The target was a DUF1902 domain-containing protein.

Target sequence: MERLVNIHIEKLSEGLYLATSEEVPGLVAQGRTVAEAVEIARDVIRKLLEAREERQNTAVKFLPLPNSFDYSLIIGS

Starting nanobody, numbered sequentially like the target: QVQLQESGGGLVQAGSSLRLACAATGSFFRILGMGWYRQAPGKQRGMVAIILNDVYPNYADSVKGRFTISRDNAKNTVYLQMNSLKPEDTATYYCHALVVRRGSSPRDAKEYWGQGTQVTVSS

Predicted structure:
């Protein structure tokens, strides 16, 4: 089942992107593009969820996927 | 408040290896991640290797397979193992750290830079 997590993207000096989240404790991911940072963030979240299943004490605040919403898509050229 | 201390630079022949180290010191801060950038004369400073997420370090294409970044979180130290050095690797190498105040959100991270260490590779 798909779920929503908010992430924050910050462009660092020298062209690197940092991904963090208030809702996912421990998420820190980086990439040379926003798309790369997002993909790494997605995988890090999966790994954190696997670890939480073992410990059962890490909270991730998921939002339900609405039936209708606007979505901003990042595309390369 | 955070200070970065670089070491390990020098003059070597092509094909040689060097290991750079950078230790972060300070109080009331948490290091989110560290990395290395380099700048050759007449060029812009560019990323060499960064490690903010231990599973997914990032490397510049020109150093993949030759350089390895690692860190020791207990010592707040990052290392760059540079193998098979080429004259093109000649540059000032700068340590870089992303630092957040202890208790603050990671989104408030700030960037810190070292003074730089010279690496010169002769042919």
């Amino acid at each position: 089942m798909e779920r929503l997590v908010n992430i924050h993207i910050e462009k660092l000096s020298e062209g690197l992107y940092l991904a963090t989240s208030e809702e996912v404790p421990g998420l820190v991911a980086q990439g040379r593009t926003v798309a790369e940072a997002v993909e790494i963030a997605r995988d890090v979240i999966r790994k954190l969820l696997e670890a939480r299943e073992e410990r059962q004490n890490t909270a991730v605040k998921f939002l339900p996927l609405p039936n209708s919403f606007d979505y901003s898509l990042i595309i390369g050229s | 408040q955070v200070q970065l201390q670089e070491s390990g630079g020098g003059l070597v022949q092509a094909g040689s290896s060097l290991r750079l180290a950078c230790a972060a010191t300070g109080s009331f801060f948490r290091i989110l991640g560290m990395g290395w950038y380099r700048q050759a004369p007449g060029k812009q400073r560019g990323m060499v290797a960064i490690i903010l997420n231990d599973v997914y370090p990032n490397y510049a294409d020109s150093v993949k397979g030759r350089f390895t970044i690692s860190r020791d979180n207990a010592k707040n130290t990052v290392y760059l193992q540079m193998n098979s050095l080429k004259p093109e690797d000649t540059a000032t190498y700068y340590c870089h750290a992303l630092v957040v105040r202890r208790g603050s959100s990671p989104r408030d991270a700030k960037e810190y830079w070292g003074q730089g260490t010279q690496v010169t590779v002769s042919s």

All structures and changes in binding described here were predicted by computation, and none was confirmed by measurement.

The first mutant, L98I/P106D/E111D, was predicted to improve binding over the starting nanobody. All the new CDR3 residues kept their predecessors' partners on the target: I98 lay against L12 and L18, D106 against T20, and D111 touched L12 while hydrogen-bonding to S13. The pose shifted, however. Binder Y37, N53 and W113 gained hydrogen bonds to target Q30, the G26 backbone and S13, respectively, while binder M47 and I50 lost packing. The new fit may explain the gain, though no single swap could be credited. This mutant became the reference, the design on which further swaps were made and judged.

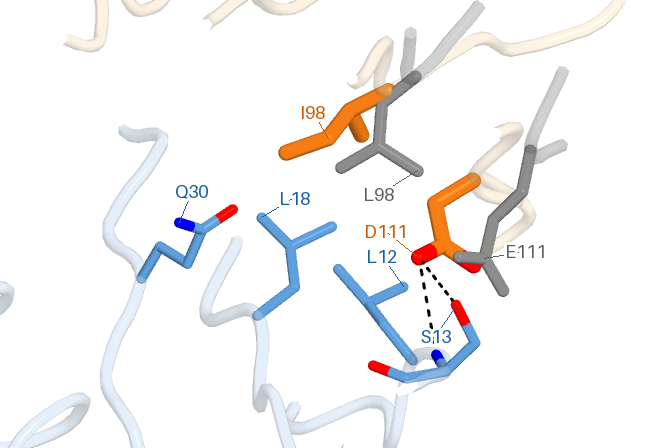
E111D and L98I near target L12, S13, L18 and Q30, with old side chains gray, new ones orange and target residues blue. Only one of the repeated predictions is pictured each time, with dashes for its possible hydrogen bonds; only those that persist from model to model count as bonds in the text.

R107Y was predicted to destabilize the complex severely. Binder R107 had rested against target H8, hydrogen-bonded to it and formed a salt bridge with E22. The mutant could not be placed reliably, perhaps because a neutral, rigid ring lacks arginine's reach and charge.

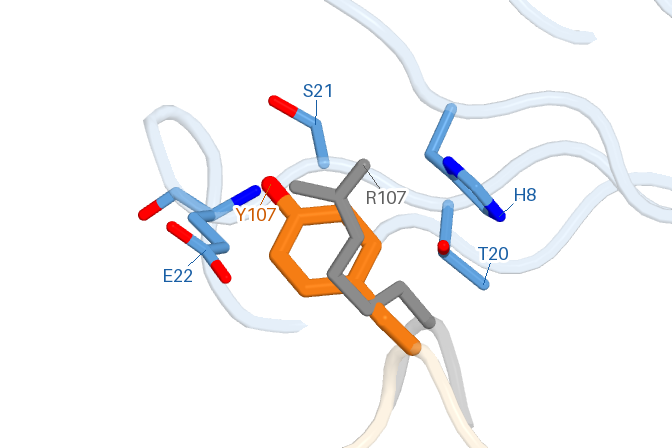
R107Y overlaid on the reference pose, beside target H8, T20, S21 and E22.

I98A came out far behind in the prediction. Binder I98 had covered the hydrophobic target residues L12 and L18, and with alanine no dependable binding mode emerged. A lone methyl group was probably too small to fill that space.

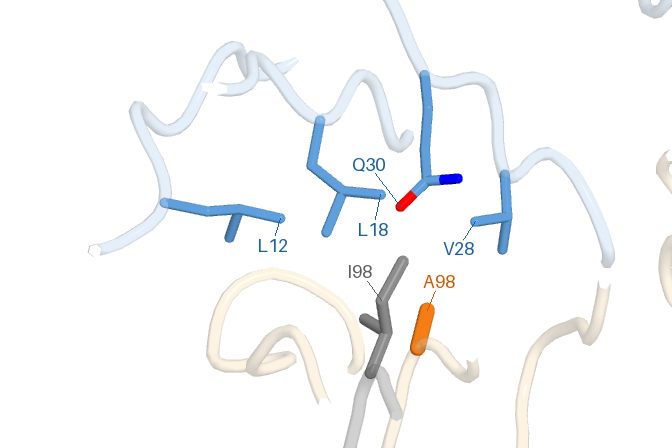
I98A with target L12, L18, V28 and Q30.

With D111N, predicted binding was much weaker. Binder D111 had hydrogen-bonded to target S13, including its backbone, and the mutant's placement was uncertain. Asparagine is nearly the same size but trades a charged oxygen for a hydrogen-bond donor, which suggested that this site favored a carboxylate.

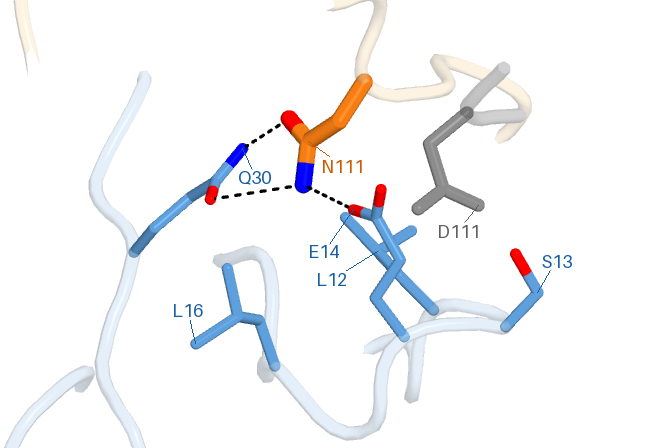
D111N beside target L12, S13, E14, L16 and Q30.

N53F/I98T/D111R was predicted to be very harmful and gave no trustworthy pose. It removed the asparagine that bonded to the target's G26 backbone, put a smaller, polar residue by target L12 and L18, and reversed the charge facing target S13. Any of these could have been responsible.

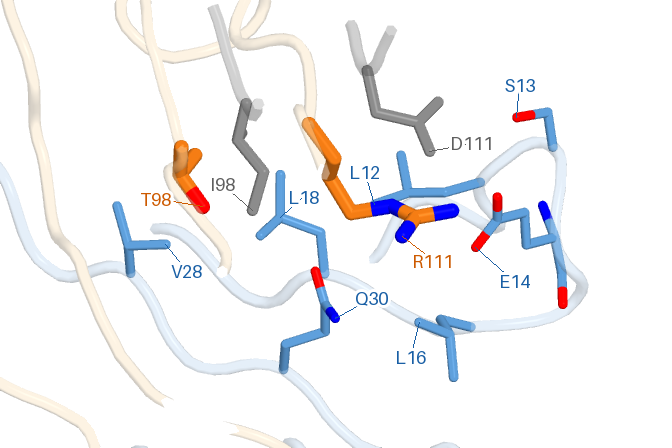
D111R and I98T among target L12, S13, E14, L16, L18, V28 and Q30.

L52E, in CDR2, was predicted to impair binding greatly. Binder L52 had sat on target V28 and A29, whereas the glutamate mutant found no convincing arrangement. Burying a charge against nonpolar side chains costs it its water without supplying a partner, a likely reason for the loss.

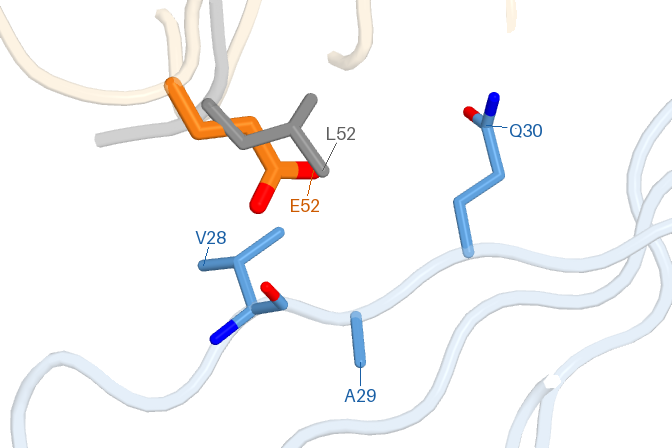
L52E superimposed on the reference pose, with target V28, A29 and Q30.

The prediction put I50Q/L52K/R107F/D111E far behind, with its pose unresolved. Binder I50 had only grazed target Q30, and glutamate at 111 had bonded to target S13 in the starting design. Suspicion therefore fell more on the charge introduced by target V28 and the arginine removed from target H8 and E22, although the swaps were not separated.

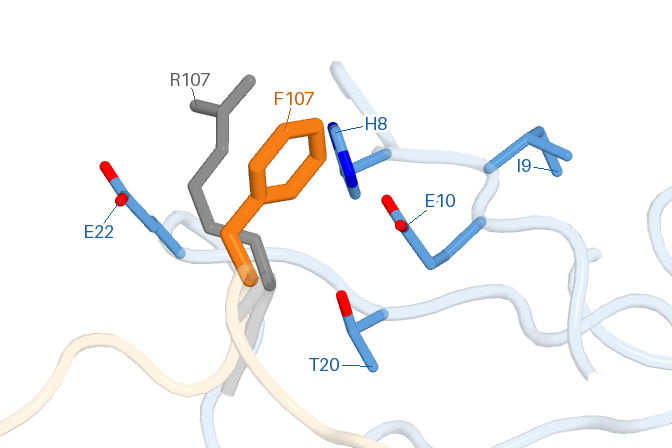
R107F laid onto the reference pose, near target H8, I9, E10, T20 and E22.

R107H was predicted to be harmful, though less so than tyrosine at that position. Again the model could not settle on a pose. Histidine can form hydrogen bonds, but it is shorter and mostly neutral, so it probably could not reproduce arginine's links to target H8 and E22.

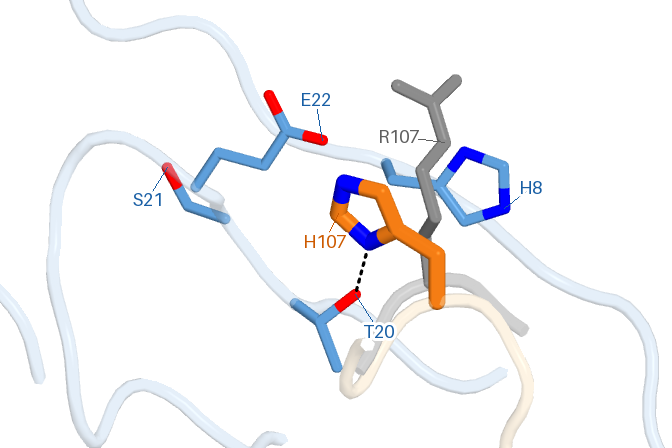
R107H next to target H8, T20, S21 and E22.

Predicted binding was far weaker for L52R/R107K/D111W, which could not be positioned with confidence. Lysine preserved the charge that had paired with target E22, but the other swaps brought a charge to target V28 and A29 and replaced the carboxylate at target S13 with a bulky ring. Whether lysine alone would serve remained unknown.

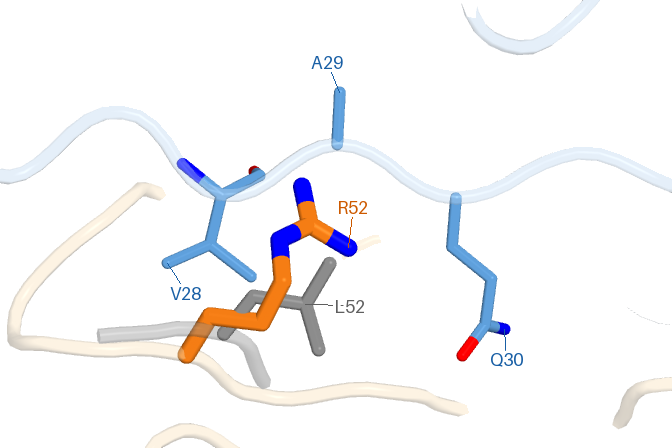
L52R overlaid on the reference pose, facing target V28, A29 and Q30.

I31V/N53G/V55I/S105P was predicted to stabilize the complex. Binder position 55 had made no lasting contact as valine, but the longer isoleucine reached V44 on a target helix. G53 and P105 gave up the hydrogen bonds their predecessors had made to the target's G26 backbone and E22, and position 31 made no persistent contact either way. New hydrophobic contact or altered loop shapes may have outweighed the lost bonds. All four swaps were carried into the new reference.

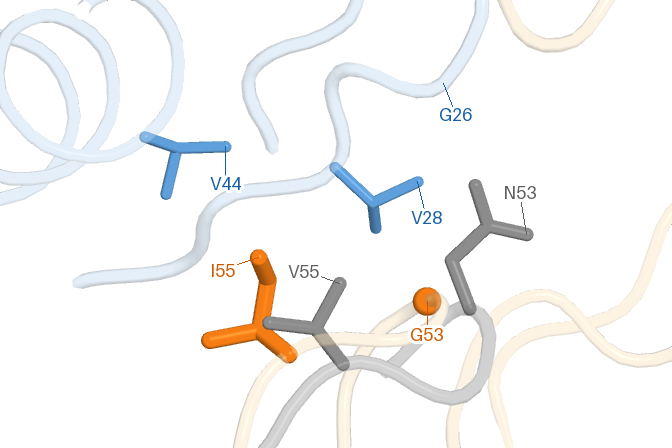
N53G and V55I with target G26, V28 and V44.

L52P came out behind in the prediction. Binder L52 had spanned target V28, A29 and Q30, whereas proline retained only V28. Binder I50 picked up target Q30 and binder Y56 reached target K47, but these gains apparently did not replace leucine's broad coverage of the strand.

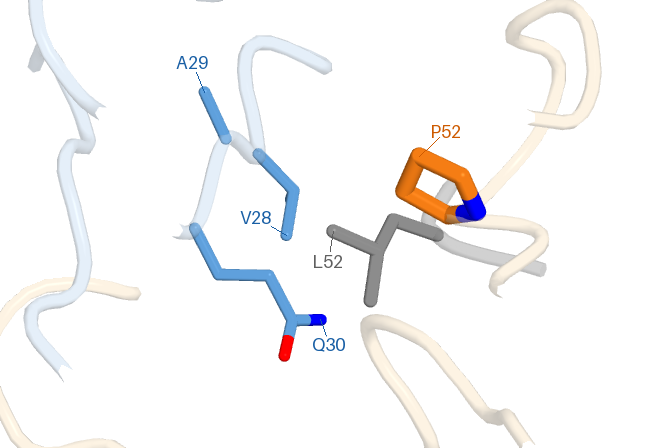
L52P against target V28, A29 and Q30.

R107S was predicted to impair binding. Serine still touched target H8 but lost arginine's hydrogen bond to it. The salt bridge to target E22 was not evident in this reference, so arginine's value seemed to lie in its reach and hydrogen bonding as well as its charge.

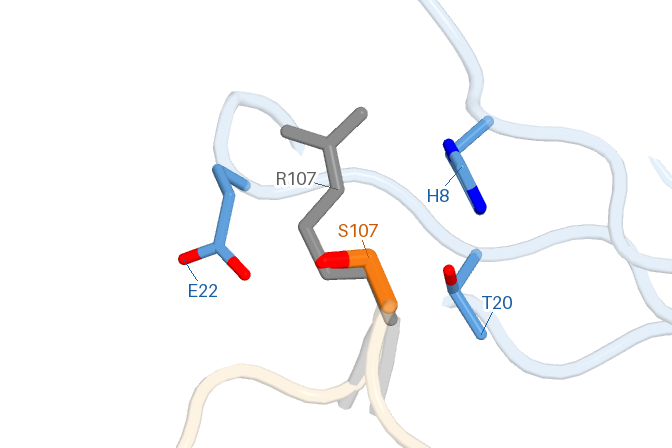
R107S near target H8, T20 and E22.

L32N/I55G/A109D/D111Y was predicted to destabilize the complex heavily, leaving no credible pose. The swaps took hydrophobic partners away from target V28 and V44, put a charge where alanine had brushed target L18, and removed the carboxylate at target S13. Their individual costs could not be told apart.

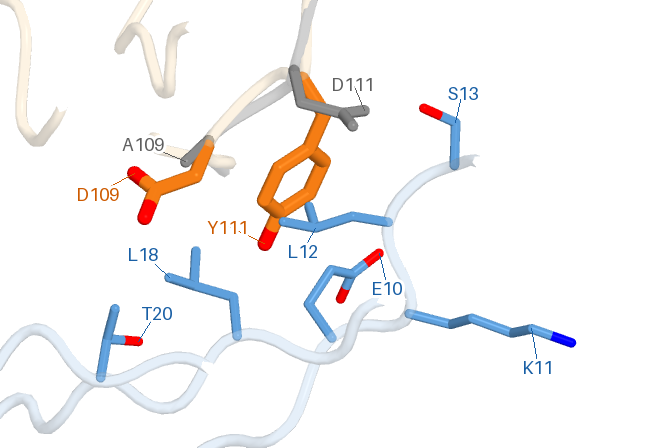
D111Y and A109D superimposed on the reference pose, with target E10, K11, L12, S13, L18 and T20.

I55L/I98G/D106G/D111G also fell far behind in the prediction, and its placement was unreliable. Leucine was a modest change beside target V44, but the glycines stripped away side chains that had met target L12, L18, T20 and S13. They may also have left CDR3 too flexible.

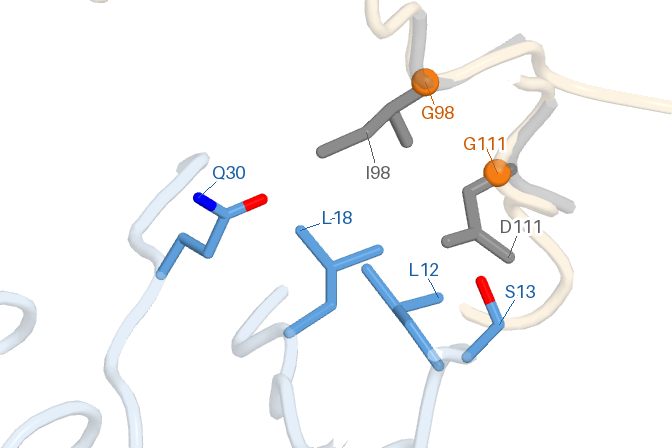
D111G and I98G laid onto the reference pose, by target L12, S13, L18 and Q30.

P57I was predicted to be helpful. Neither proline nor isoleucine held a contact with the target, but nearby binder D54 settled against target G26 with a backbone-to-backbone hydrogen bond, and binder I55 reached target K47. Releasing proline's backbone constraint may have let CDR2 fit more closely. This mutant became the reference.

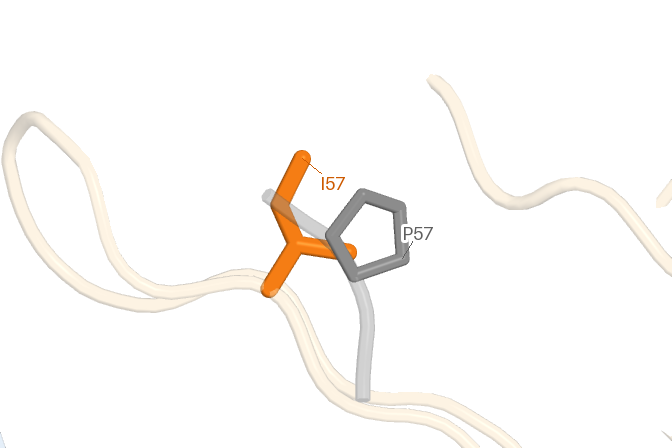
P57I, with no target residue near enough to be drawn.

With D106P, a return to the starting residue, predicted binding was weaker. Proline touched target T20 just as aspartate had, so the local contacts did not explain the outcome. Over in CDR2, binder D54 lost its hold on target G26, hinting at a small change in how the whole nanobody sat.

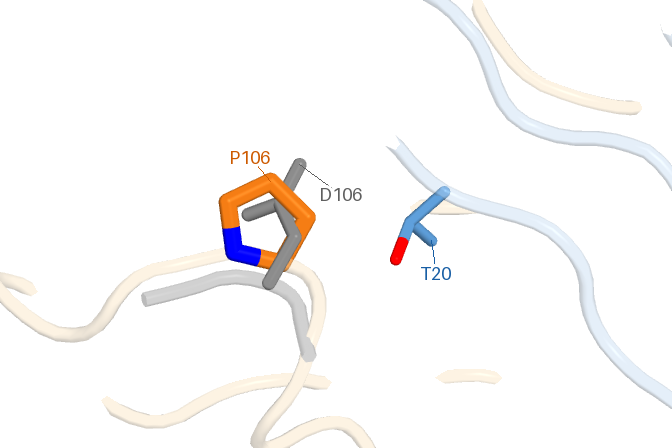
D106P beside target T20.

L52A/G53N/S104T/D106P was predicted to be harmful. Binder A52 kept target V28 but lost A29 and Q30, the latter taken up by binder I50. The restored N53 bonded to the target's G26 backbone, yet binder D54 lost G26 and binder I55 lost target V44. Position 104 remained without a lasting contact, and P106 still met target T20. Thinner hydrophobic contact may have contributed, but D106P had already been unfavorable alone.

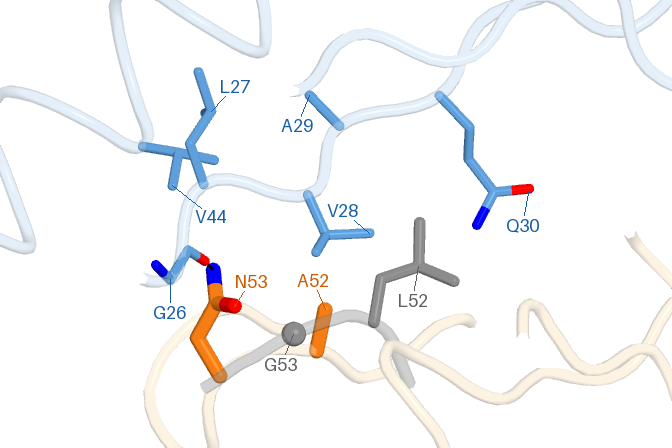
L52A and G53N with target G26, L27, V28, A29, Q30 and V44.

D108N came out ahead in the prediction. Binder D108 had made no sustained contact, whereas N108 formed a backbone hydrogen bond with target E10. Binder A109 and D106 gained backbone hydrogen bonds with target E10 and T20, respectively, and binder P105 closed on target E22, while binder Y37 lost touch with target L16. Removing a negative charge near E10 plausibly relieved repulsion and let CDR3 approach. The swap was kept in the reference.

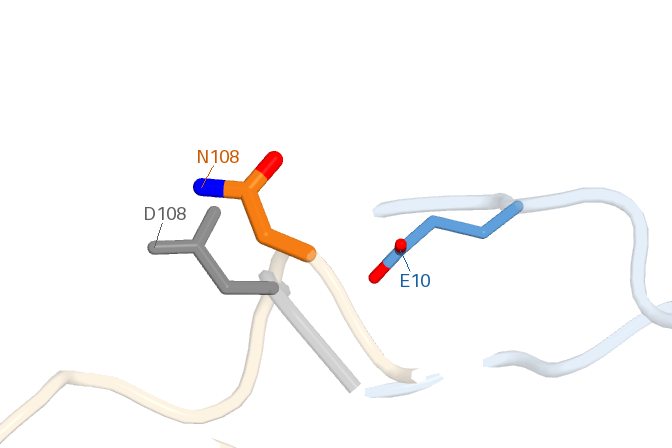
D108N next to target E10.

Y56R was predicted to impair binding sharply. Binder Y56 had lain across I40 and V44 on the target helix, and arginine retained only V44. Binder I55 also lost V44, and binder D54 lost target G26. A flexible, charged chain seemed a poor substitute for a broad ring on this hydrophobic surface, and the reference stayed unchanged.

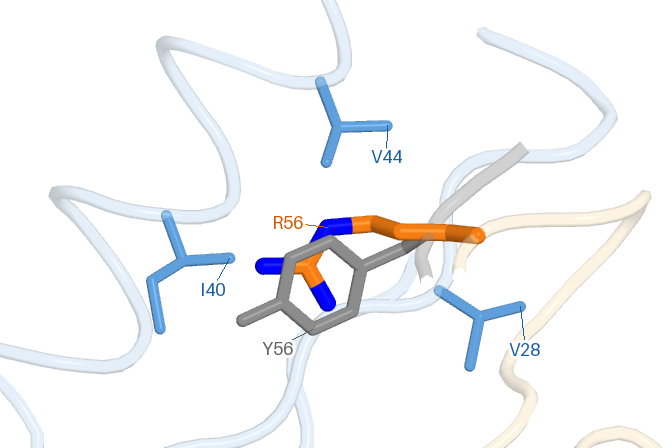
Y56R with target V28, I40 and V44.

The best design overall carried I31V/N53G/V55I/P57I/L98I/S105P/P106D/D108N/E111D. It came out far ahead of the starting nanobody in the prediction, with a confidently modelled interface.

Final sequence: QVQLQESGGGLVQAGSSLRLACAATGSFFRVLGMGWYRQAPGKQRGMVAIILGDIYINYADSVKGRFTISRDNAKNTVYLQMNSLKPEDTATYYCHAIVVRRGSPDRNAKDYWGQGTQVTVSS

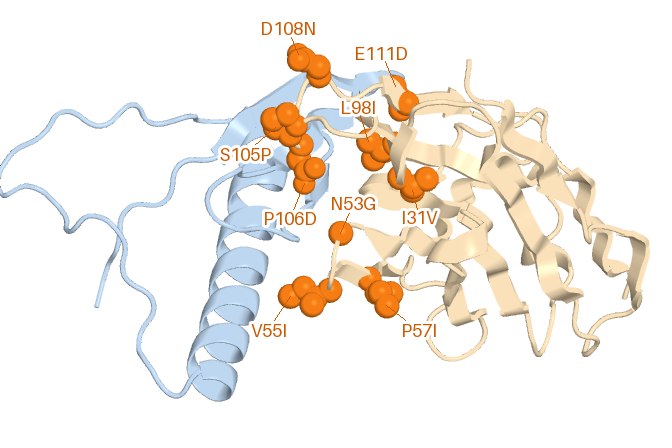
The whole final complex, with the target pale blue, the binder pale orange and side chains that differ from the start as orange spheres.

Against this target, the predictions favored substantial hydrophobic side chains at the binder's nonpolar contacts: leucine at 52 across target V28, A29 and Q30, isoleucine at 98 on target L12 and L18, and tyrosine at 56 on target I40 and V44. Binder I55 extended the helix contact along target V44, K47 and L48, and binder L32 met target V28, though neither position was tested alone.

Among polar contacts, the predictions favored arginine at binder position 107 for target H8 and E22, and a carboxylate at 111 for target S13. Aspartate was preferred to proline at 106, and neutral asparagine to aspartate at 108, near the acidic target E10. Isoleucine in place of proline at 57 appeared to help indirectly, letting binder D54 pair with the target's G26 backbone. Framework residues Y37 and W113 added hydrogen bonds to target Q30 and S13, respectively, but were never varied.

The changes to avoid, according to the predictions, were shrinking binder residues 52 or 98, putting a charge at 52 or 56, neutralizing 111, and replacing R107 with a ring or a short side chain.